# Tuning a nanobody against a Marinomonas HTH protein

The target is a helix-turn-helix (HTH) domain-containing protein from Marinomonas, possibly represented here by only one domain.

Target sequence: MMSTENRPSIQRQQTILLLLALDGKVFSETLKLRFNVSDRIIYNDMIYLEKAGLLKRIDAGAIAVEACSESQEEK

Starting nanobody: QLQLVESGGGLVQAGGSLRLSCTASGSYLMMGWFRQGPGKEREFVAVIFASGGSTYYVDSVKGRFTISRDNAKNTLYLQMNSLKSEDTAVYYCAAVAGGRRLSFNYWGKGTRVTVSS

Modelled complex:
């Protein structure tokens, strides 16, 4: 099911997207501290945004998606 | 294919106001303003999301700057009030196009703002 907050986390999710666009990467622990929320809430945000194609989850957080051209699958 | 053209920069006294404009057409996820002061790295100032029109600001400008967009005119605005000498910078309009890439890949040439005392 969706996150326990339903969808009131739009502002938090948009902040995550902004940080990804600025930095290319975010760490889940930093986000948890920044928003003062549980690990589960950050996890649910990440799942939602990954499902929307806007980030790729990694062990410690997420990286910005560089989908069809400059993502370097060439190697 | 976002093309971004800024205008509205100039010289203003501390405490004064300026409004920057950026014309842009096309799809976007978010659009915003960055600035680069003398001898400093470029920094984020403000952003507006296409969906819902939510806005986010760097702390140093909250309460003084307002970002907005007029979709009928394809124009992004930055209203800057209570200007300080620290706000002196070249201001850049920038955008994240929608879809697949989550980075600010579209940039204007910049418009210079100088705040004098």
């Amino acid at each position: 099911m969706m996150s326990t907050e339903n969808r009131p986390s739009i502002q938090r999710q948009q902040t995550i997207l902004l940080l990804l666009a600025l930095d290319g990467k975010v760490f889940s622990e930093t986000l948890k501290l920044r928003f003062n929320v549980s690990d589960r809430i950050i996890y649910n945000d990440m799942i939602y945004l990954e499902k929307a194609g806007l980030l790729k989850r990694i062990d410690a957080g997420a990286i910005a998606v560089e989908a069809c051209s400059e993502s370097q699958e060439e190697k | 294919q976002l093309q971004l053209v800024e205008s509205g920069g100039g010289l203003v006294q501390a405490g004064g106001s300026l409004r920057l404009s950026c014309t842009a057409s096309g799809s976007y996820l978010m659009m915003g303003w960055f600035r680069q002061g003398p001898g400093k790295e470029r920094e984020f100032v403000a952003v507006i999301f296409a969906s819902g029109g939510s806005t986010y600001y760097v702390d140093s400008v909250k309460g003084r700057f307002t970002i907005s967009r007029d979709n009928a005119k394809n124009t992004l605005y930055l209203q800057m009030n209570s200007l300080k000498s620290e706000d002196t910078a070249v201001y850049y309009c920038a955008a994240v196009a929608g879809g697949r890439r989550l980075s600010f890949n579209y940039w204007g040439k910049g418009t210079r703002v100088t705040v004098s005392s």

The site centres on a target helix bearing polar Q11, Q14 and T15 and hydrophobic I10, L17, L18, L20, A21 and L22. Target loops add E5, N6, L54 and the stretch from A64 to C68. Numbering is sequential along each chain and follows no antibody scheme.

All structures here are predicted, and the binding outcomes are computed from them rather than measured. Each round alters the working design, the best binder so far.

## Round 1: S54Y

Binder S54 hydrogen-bonds to target Q14. Is the S54Y variant predicted to bind more tightly than the starting design?

Result: No, about as tightly, so serine stays. Tyrosine rests against target Q11 and Q14 and hydrogen-bonds to T15. Binder Y56 gains a hydrogen bond to target R34 but loses its Q11 bond and Q14 packing, so gains and losses may cancel.

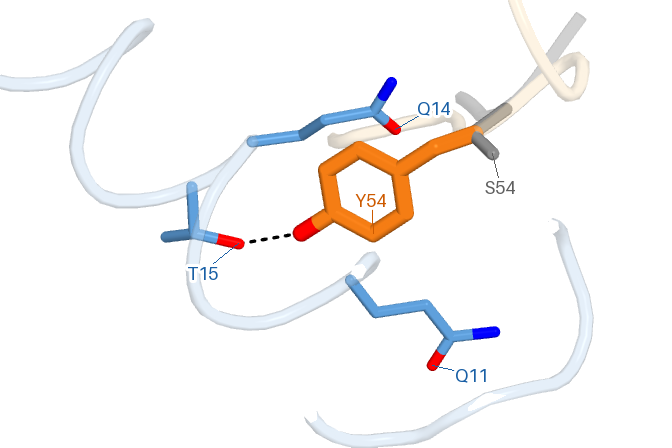
S54Y near target Q11, Q14 and T15, with the old side chain gray, the new one orange and target residues blue. Throughout, dashed lines are the polar contacts of just the one model drawn; the text follows the consensus of the predictions, so the two can differ.

## Round 2: Y56S

Binder Y56 hydrogen-bonds to target Q14 and the Q11 backbone, and lies against Q14 and L18. Claim: the Y56S variant and the working design are predicted to bind about equally. True or false?

Result: True, and the working design is unchanged. Serine only grazes target L18, suggesting that tyrosine's contacts are dispensable.

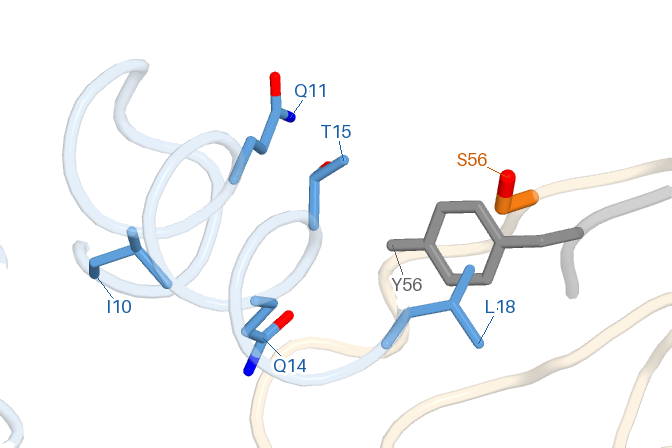
Y56S near target Q11, Q14 and L18.

## Round 3: S54N

Binder S54 still hydrogen-bonds to target Q14. Does S54N compromise predicted recognition of the target?

Result: No, predicted recognition improves, and S54N is kept. Asparagine also bonds to target Q14, and its longer amide side chain may meet the glutamine at a better angle.

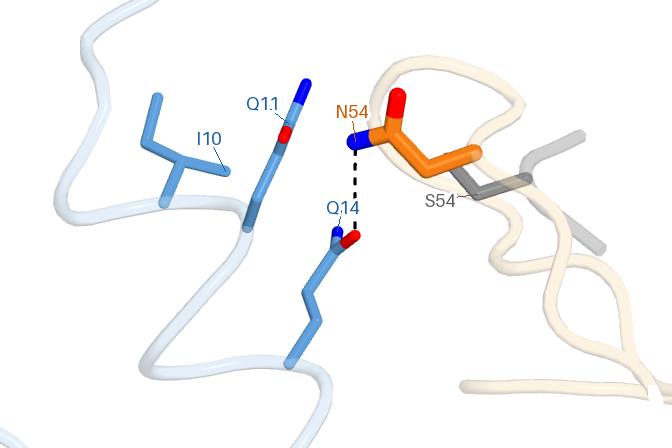
S54N near target I10, Q11 and Q14.

## Round 4: Y56S/L102Y

Binder Y56 bonds to target Q11 and Q14. Binder L102 nestles among target L17, L20, A21 and A64, and its backbone hydrogen-bonds to that of V65. What is the predicted binding consequence of Y56S/L102Y?

Result: Decline. Neither is kept. S56 merely brushes target L18, while Y102 retains the backbone bond and trades target A64 for L54. Since Y56S alone is neutral in round 2, the bulkier, more polar Y102 is the likelier cause.

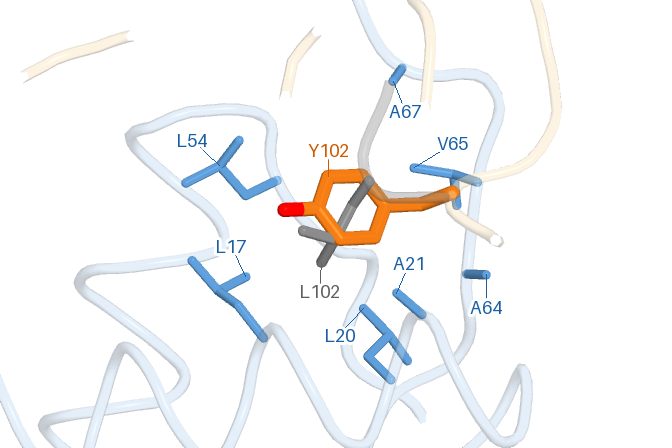
L102Y near target L17, L20, A21, L54 and V65.

## Round 5: L102V/F104L

Binder L102 lies between the target helix and V65 loop, and binder F104 covers target L18, A21 and L22. With L102V/F104L, would the binder be expected to hold on more firmly?

Result: No, far less firmly, and the pair is dropped. The variant has no reliable modelled placement. Shrinking both side chains may leave the hydrophobic patch poorly covered.

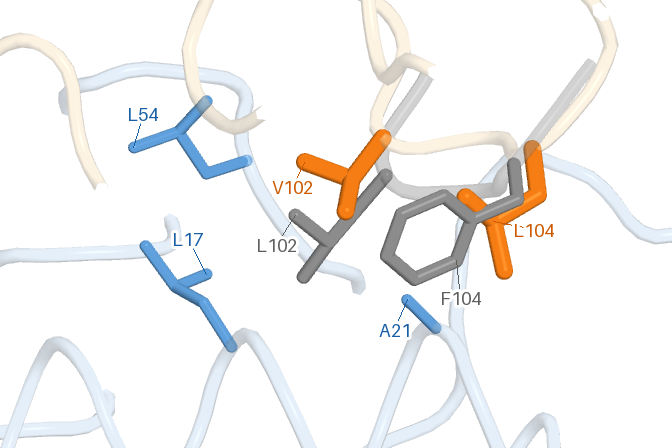
L102V/F104L near target L17, A21 and L54, with the old binder overlaid on the new pose.

## Round 6: R101K/F104L

Binder R101 leans on target E66 and A67, and binder F104 on target L18, A21 and L22. What does R101K/F104L do to predicted affinity?

Result: Lowers it sharply, so neither is kept. K101 has no lasting contact and L104 reaches only target A21. Binder Y56 also loses its bond to target Q11, and L102 its contact with target A64. F104L is shared with round 5, which suggests, without isolating it, that the ring matters.

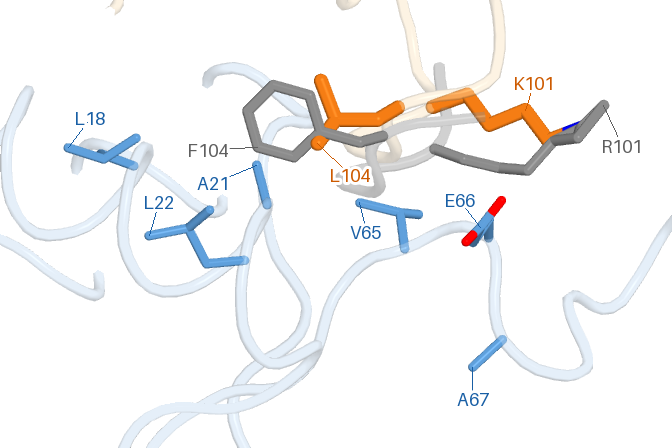
R101K/F104L near target L18, A21, L22, E66 and A67.

## Round 7: V47W/R100L

Binder V47 touches target L18, and binder R100 now forms a salt bridge with target E70. Is the V47W/R100L variant predicted to bind more tightly than the working design?

Result: No, far less tightly, and it is discarded. No convincing binding arrangement emerges. Tryptophan may crowd target L18, and losing the salt bridge could contribute.

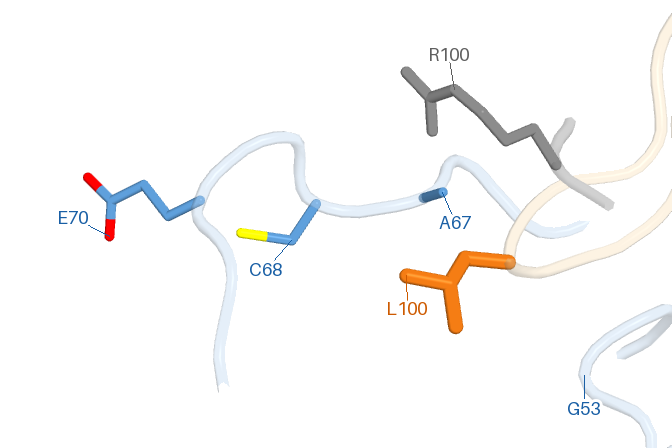
R100L near target A67, C68 and E70.

## Round 8: M30F/N54S

Binder M30 rests on target L17 and L18, and binder N54 bonds to target Q14. Claim: the M30F/N54S variant and the working design are predicted to bind about equally. True or false?

Result: False; predicted binding is far worse, and the pair is dropped. The binder's position becomes uncertain. N54S undoes an earlier gain, but the starting design docks with serine, so a rigid ring replacing flexible methionine probably adds to the loss.

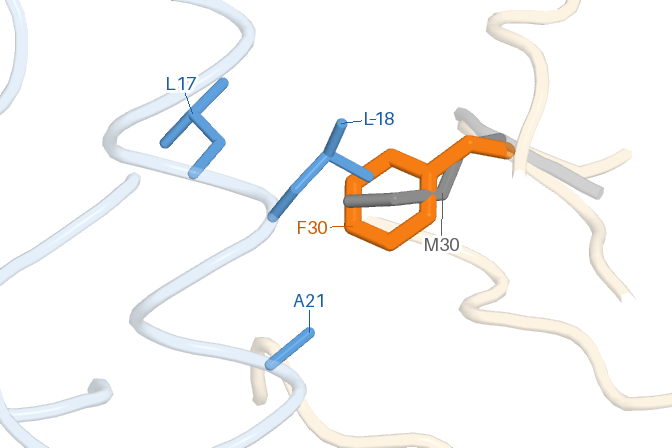
M30F near target L17, L18 and A21.

## Round 9: L29V/V96S

Binder L29 has no consistent target contact, and binder V96 only skims target A21. Does L29V/V96S compromise predicted recognition?

Result: Yes, severely, and neither is kept. Neither new residue engages the target steadily, yet binder M30 loses target L17, and binder L102 loses target A21 and A64. One or both old side chains may help position the binding loops.

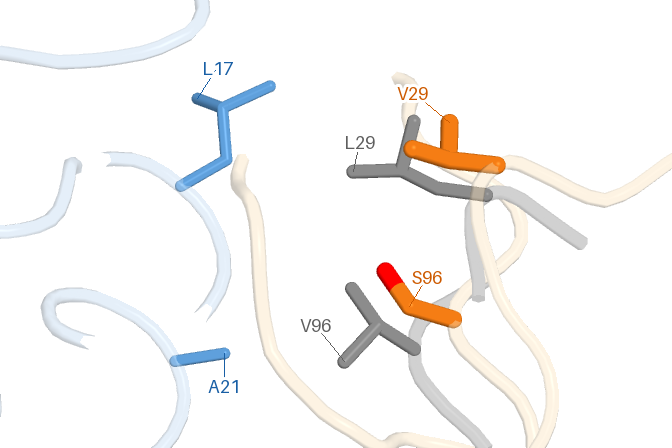
L29V/V96S with target L17 and A21.

## Round 10: R101Y/F104W

Binder R101 meets target E66 and A67, while binder F104 spans target L18, A21 and L22. Which word describes the predicted binding consequence of R101Y/F104W?

Result: Decline. The working design stands. Y101 lies against target V65 and E66. W104 touches target A21 and hydrogen-bonds to its backbone but leaves L18 and L22, and binder L102 loses its backbone bond to target V65. The new contacts apparently cannot repay these losses.

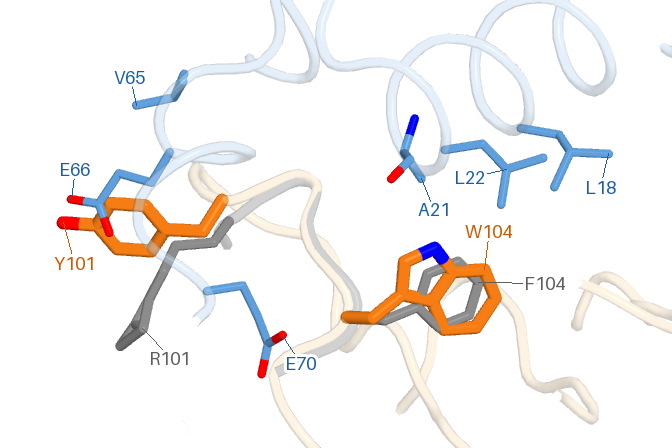
R101Y/F104W near target L18, A21, L22, V65 and E66, with the old binder overlaid on the new pose.

## Round 11: F104Y

The ring of binder F104 sits against target L18, A21 and L22. With F104Y, would the binder be expected to hold on more firmly?

Result: No, far less firmly, so phenylalanine stays. The complex can no longer be modelled with confidence. Only a hydroxyl is added, so this hydrophobic spot probably lacks room or a polar partner for it.

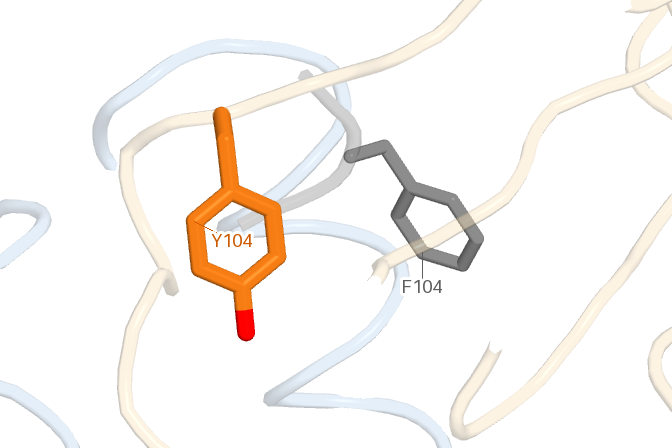
F104Y with the old binder overlaid on the new pose and no target residue close enough to draw.

## Round 12: V47L/R100Y

Binder V47 contacts target L18, and binder R100 pairs with target E70. What does V47L/R100Y do to predicted affinity?

Result: Lowers it greatly, and both are dropped. There is no dependable docking. As in round 7, position 47 grows while position 100 loses its charge, and either could be responsible.

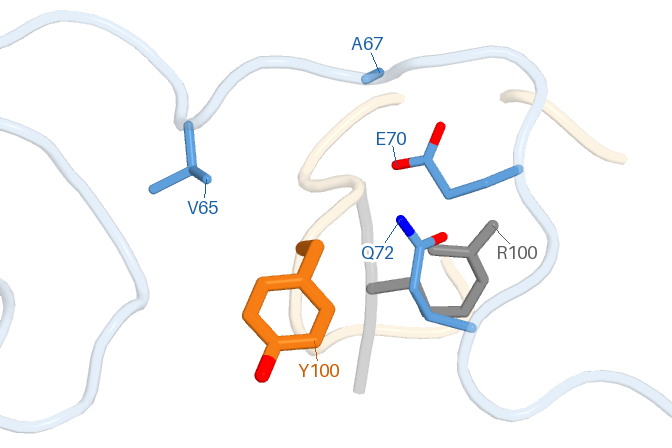
R100Y near target V65, A67 and E70.

## Round 13: F49L

Binder F49 presses against target Q14 and L17. Is the F49L variant predicted to bind more tightly than the working design?

Result: No, far less tightly, so F49 remains. The modelled orientation is unreliable. Leucine is also hydrophobic, which suggests that the ring's broad, flat shape matters here.

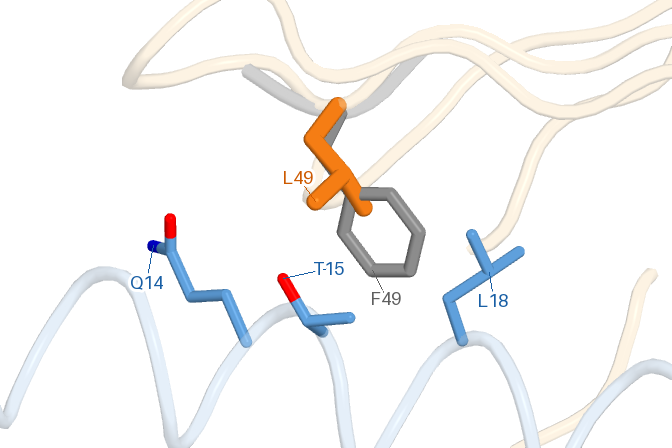
F49L near target Q14, T15 and L18, with the old binder overlaid on the new pose.

## Round 14: L29F/M31A

Neither binder L29 nor M31 touches the target consistently. Claim: the L29F/M31A variant and the working design are predicted to bind about equally. True or false?

Result: False; predicted binding is better, and both are carried forward. F29 reaches target L17 and L54, while A31 makes no steady contact. Hydrogen bonds from the binder S51 backbone to target Q14 and from Y56 to target Q11 disappear, as does L102's contact with target A64. Wider hydrophobic coverage may outweigh these losses, though M31A could also help indirectly.

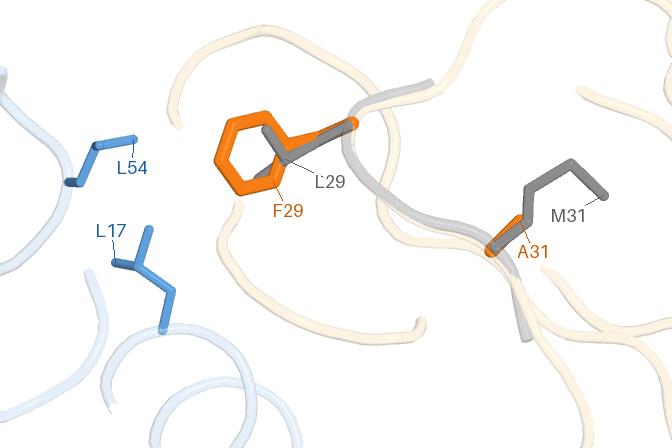
L29F/M31A with target L17 and L54, and the old binder overlaid on the new pose.

## Round 15: G52N/G98S

Binder G52 and G98 both lack stable target contacts. Does G52N/G98S compromise predicted recognition?

Result: No, predicted recognition improves, and both join the working design. N52 hydrogen-bonds to target Q14, whose amide can both donate and accept such bonds. S98 has no steady contact but might stiffen its loop, so the credit cannot be assigned to either alone.

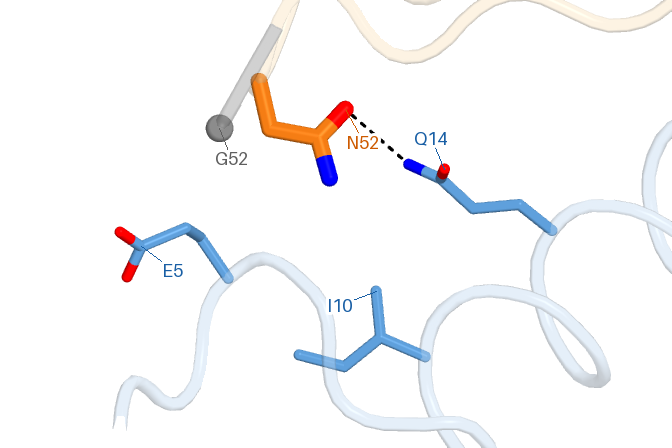
G52N near target E5, I10 and Q14.

## Round 16: F49Q

Binder F49 still covers target Q14 and L17. What is the predicted binding consequence of F49Q?

Result: Decline. The drop is large, and F49 stays. No trustworthy placement emerges. With both leucine and polar glutamine faring badly, the aromatic ring seems to be what this position needs.

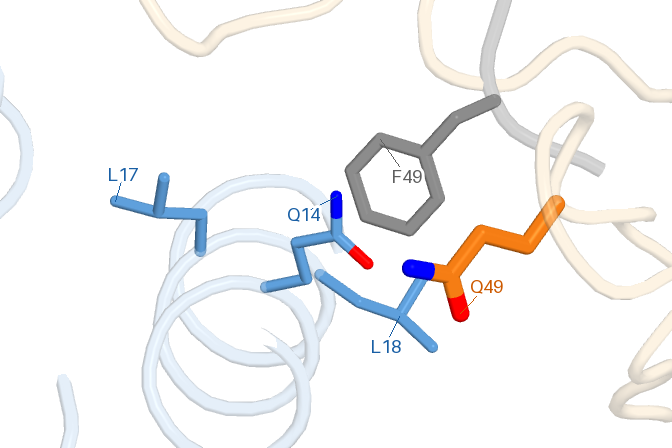
F49Q near target Q14, L17 and L18.

## Round 17: R100F

Binder R100 now only brushes target E66 and A67. With R100F, would the binder be expected to hold on more firmly?

Result: No, about as firmly as before, and arginine stays. Phenylalanine just grazes target C68, probably burying too little surface to matter.

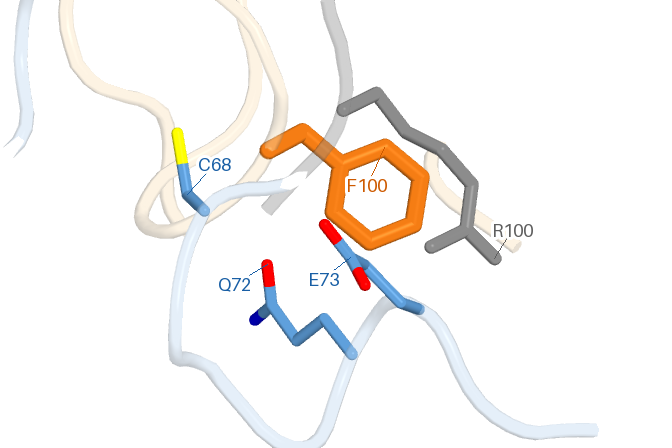
R100F near target C68, Q72 and E73.

## Round 18: R100G

Binder R100 retains its glancing contact with target E66 and A67. What does R100G do to predicted affinity?

Result: Nothing meaningful, and it is not adopted. Glycine scarcely reaches target A67. The side chain seems dispensable here, pointing toward position 47 as the problem in rounds 7 and 12, although R100 has a salt bridge in that earlier working design.

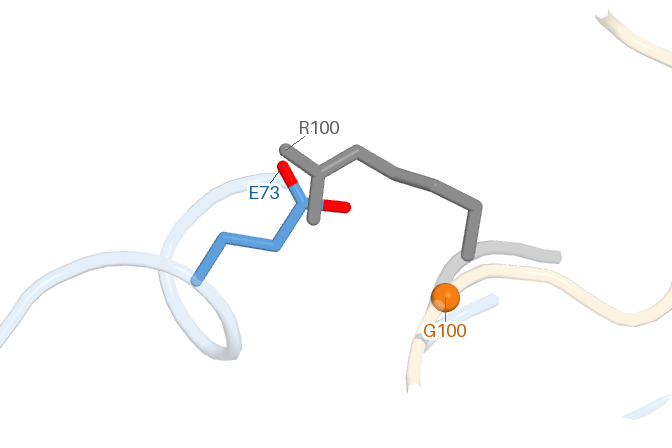
R100G near target E73.

## Round 19: V47F/N52I

Binder V47 touches target L18, and binder N52 bonds to target Q14. Is the V47F/N52I variant predicted to bind more tightly than the working design?

Result: No, far less tightly, and it is dropped. Its position on the target is uncertain. Isoleucine cannot supply a side-chain hydrogen bond and phenylalanine may crowd target L18, so either or both could explain the loss.

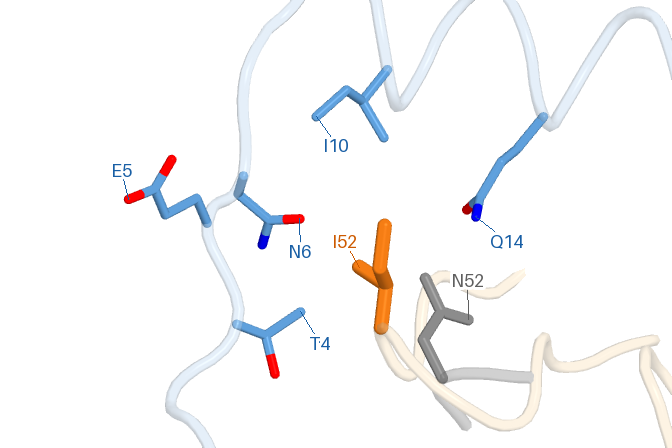
N52I near target E5, N6, I10 and Q14.

## The final design

The best design carries L29F/M31A/G52N/S54N/G98S. Its interface is modelled with confidence, and it is predicted to bind far better than the starting design.

Final sequence: QLQLVESGGGLVQAGGSLRLSCTASGSYFMAGWFRQGPGKEREFVAVIFASNGNTYYVDSVKGRFTISRDNAKNTLYLQMNSLKSEDTAVYYCAAVASGRRLSFNYWGKGTRVTVSS

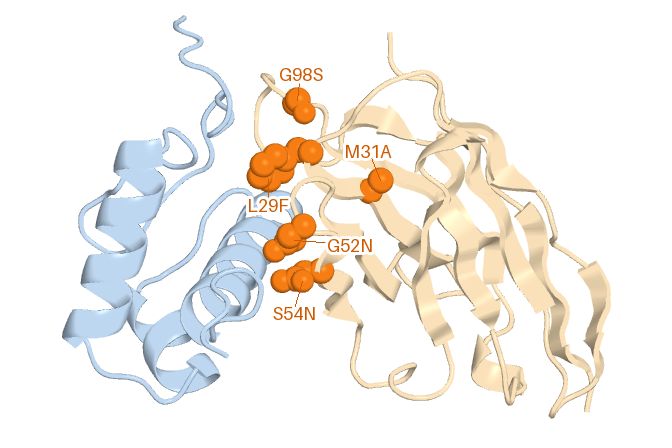
The final complex, with the target pale blue, the binder pale orange and side chains that differ from the start as orange spheres.

## What this target wants from a binder

The predictions favor closely fitted hydrophobic cover over the target helix from L17 to L22. The clearest preferences are for phenylalanine at binder positions 49 and 104. Paired substitutions also support keeping flexible M30, small V47 and aliphatic L102, and adding F29, together with A31, to reach target L17 and L54. Binder F34 and F44 touch the same helix but are untested.

Around target Q14, the predictions favor amide hydrogen-bond partners: binder N54, and N52 as introduced alongside S98. Binder positions 56 and 100 tolerate the single substitutions tried.

The predictions disfavor removing the ring at binder position 49 or adding a hydroxyl at 104. With less certainty, because the substitutions come in pairs, they also argue against resizing 102 or 104, enlarging 30 or 47, and combining L29V with V96S.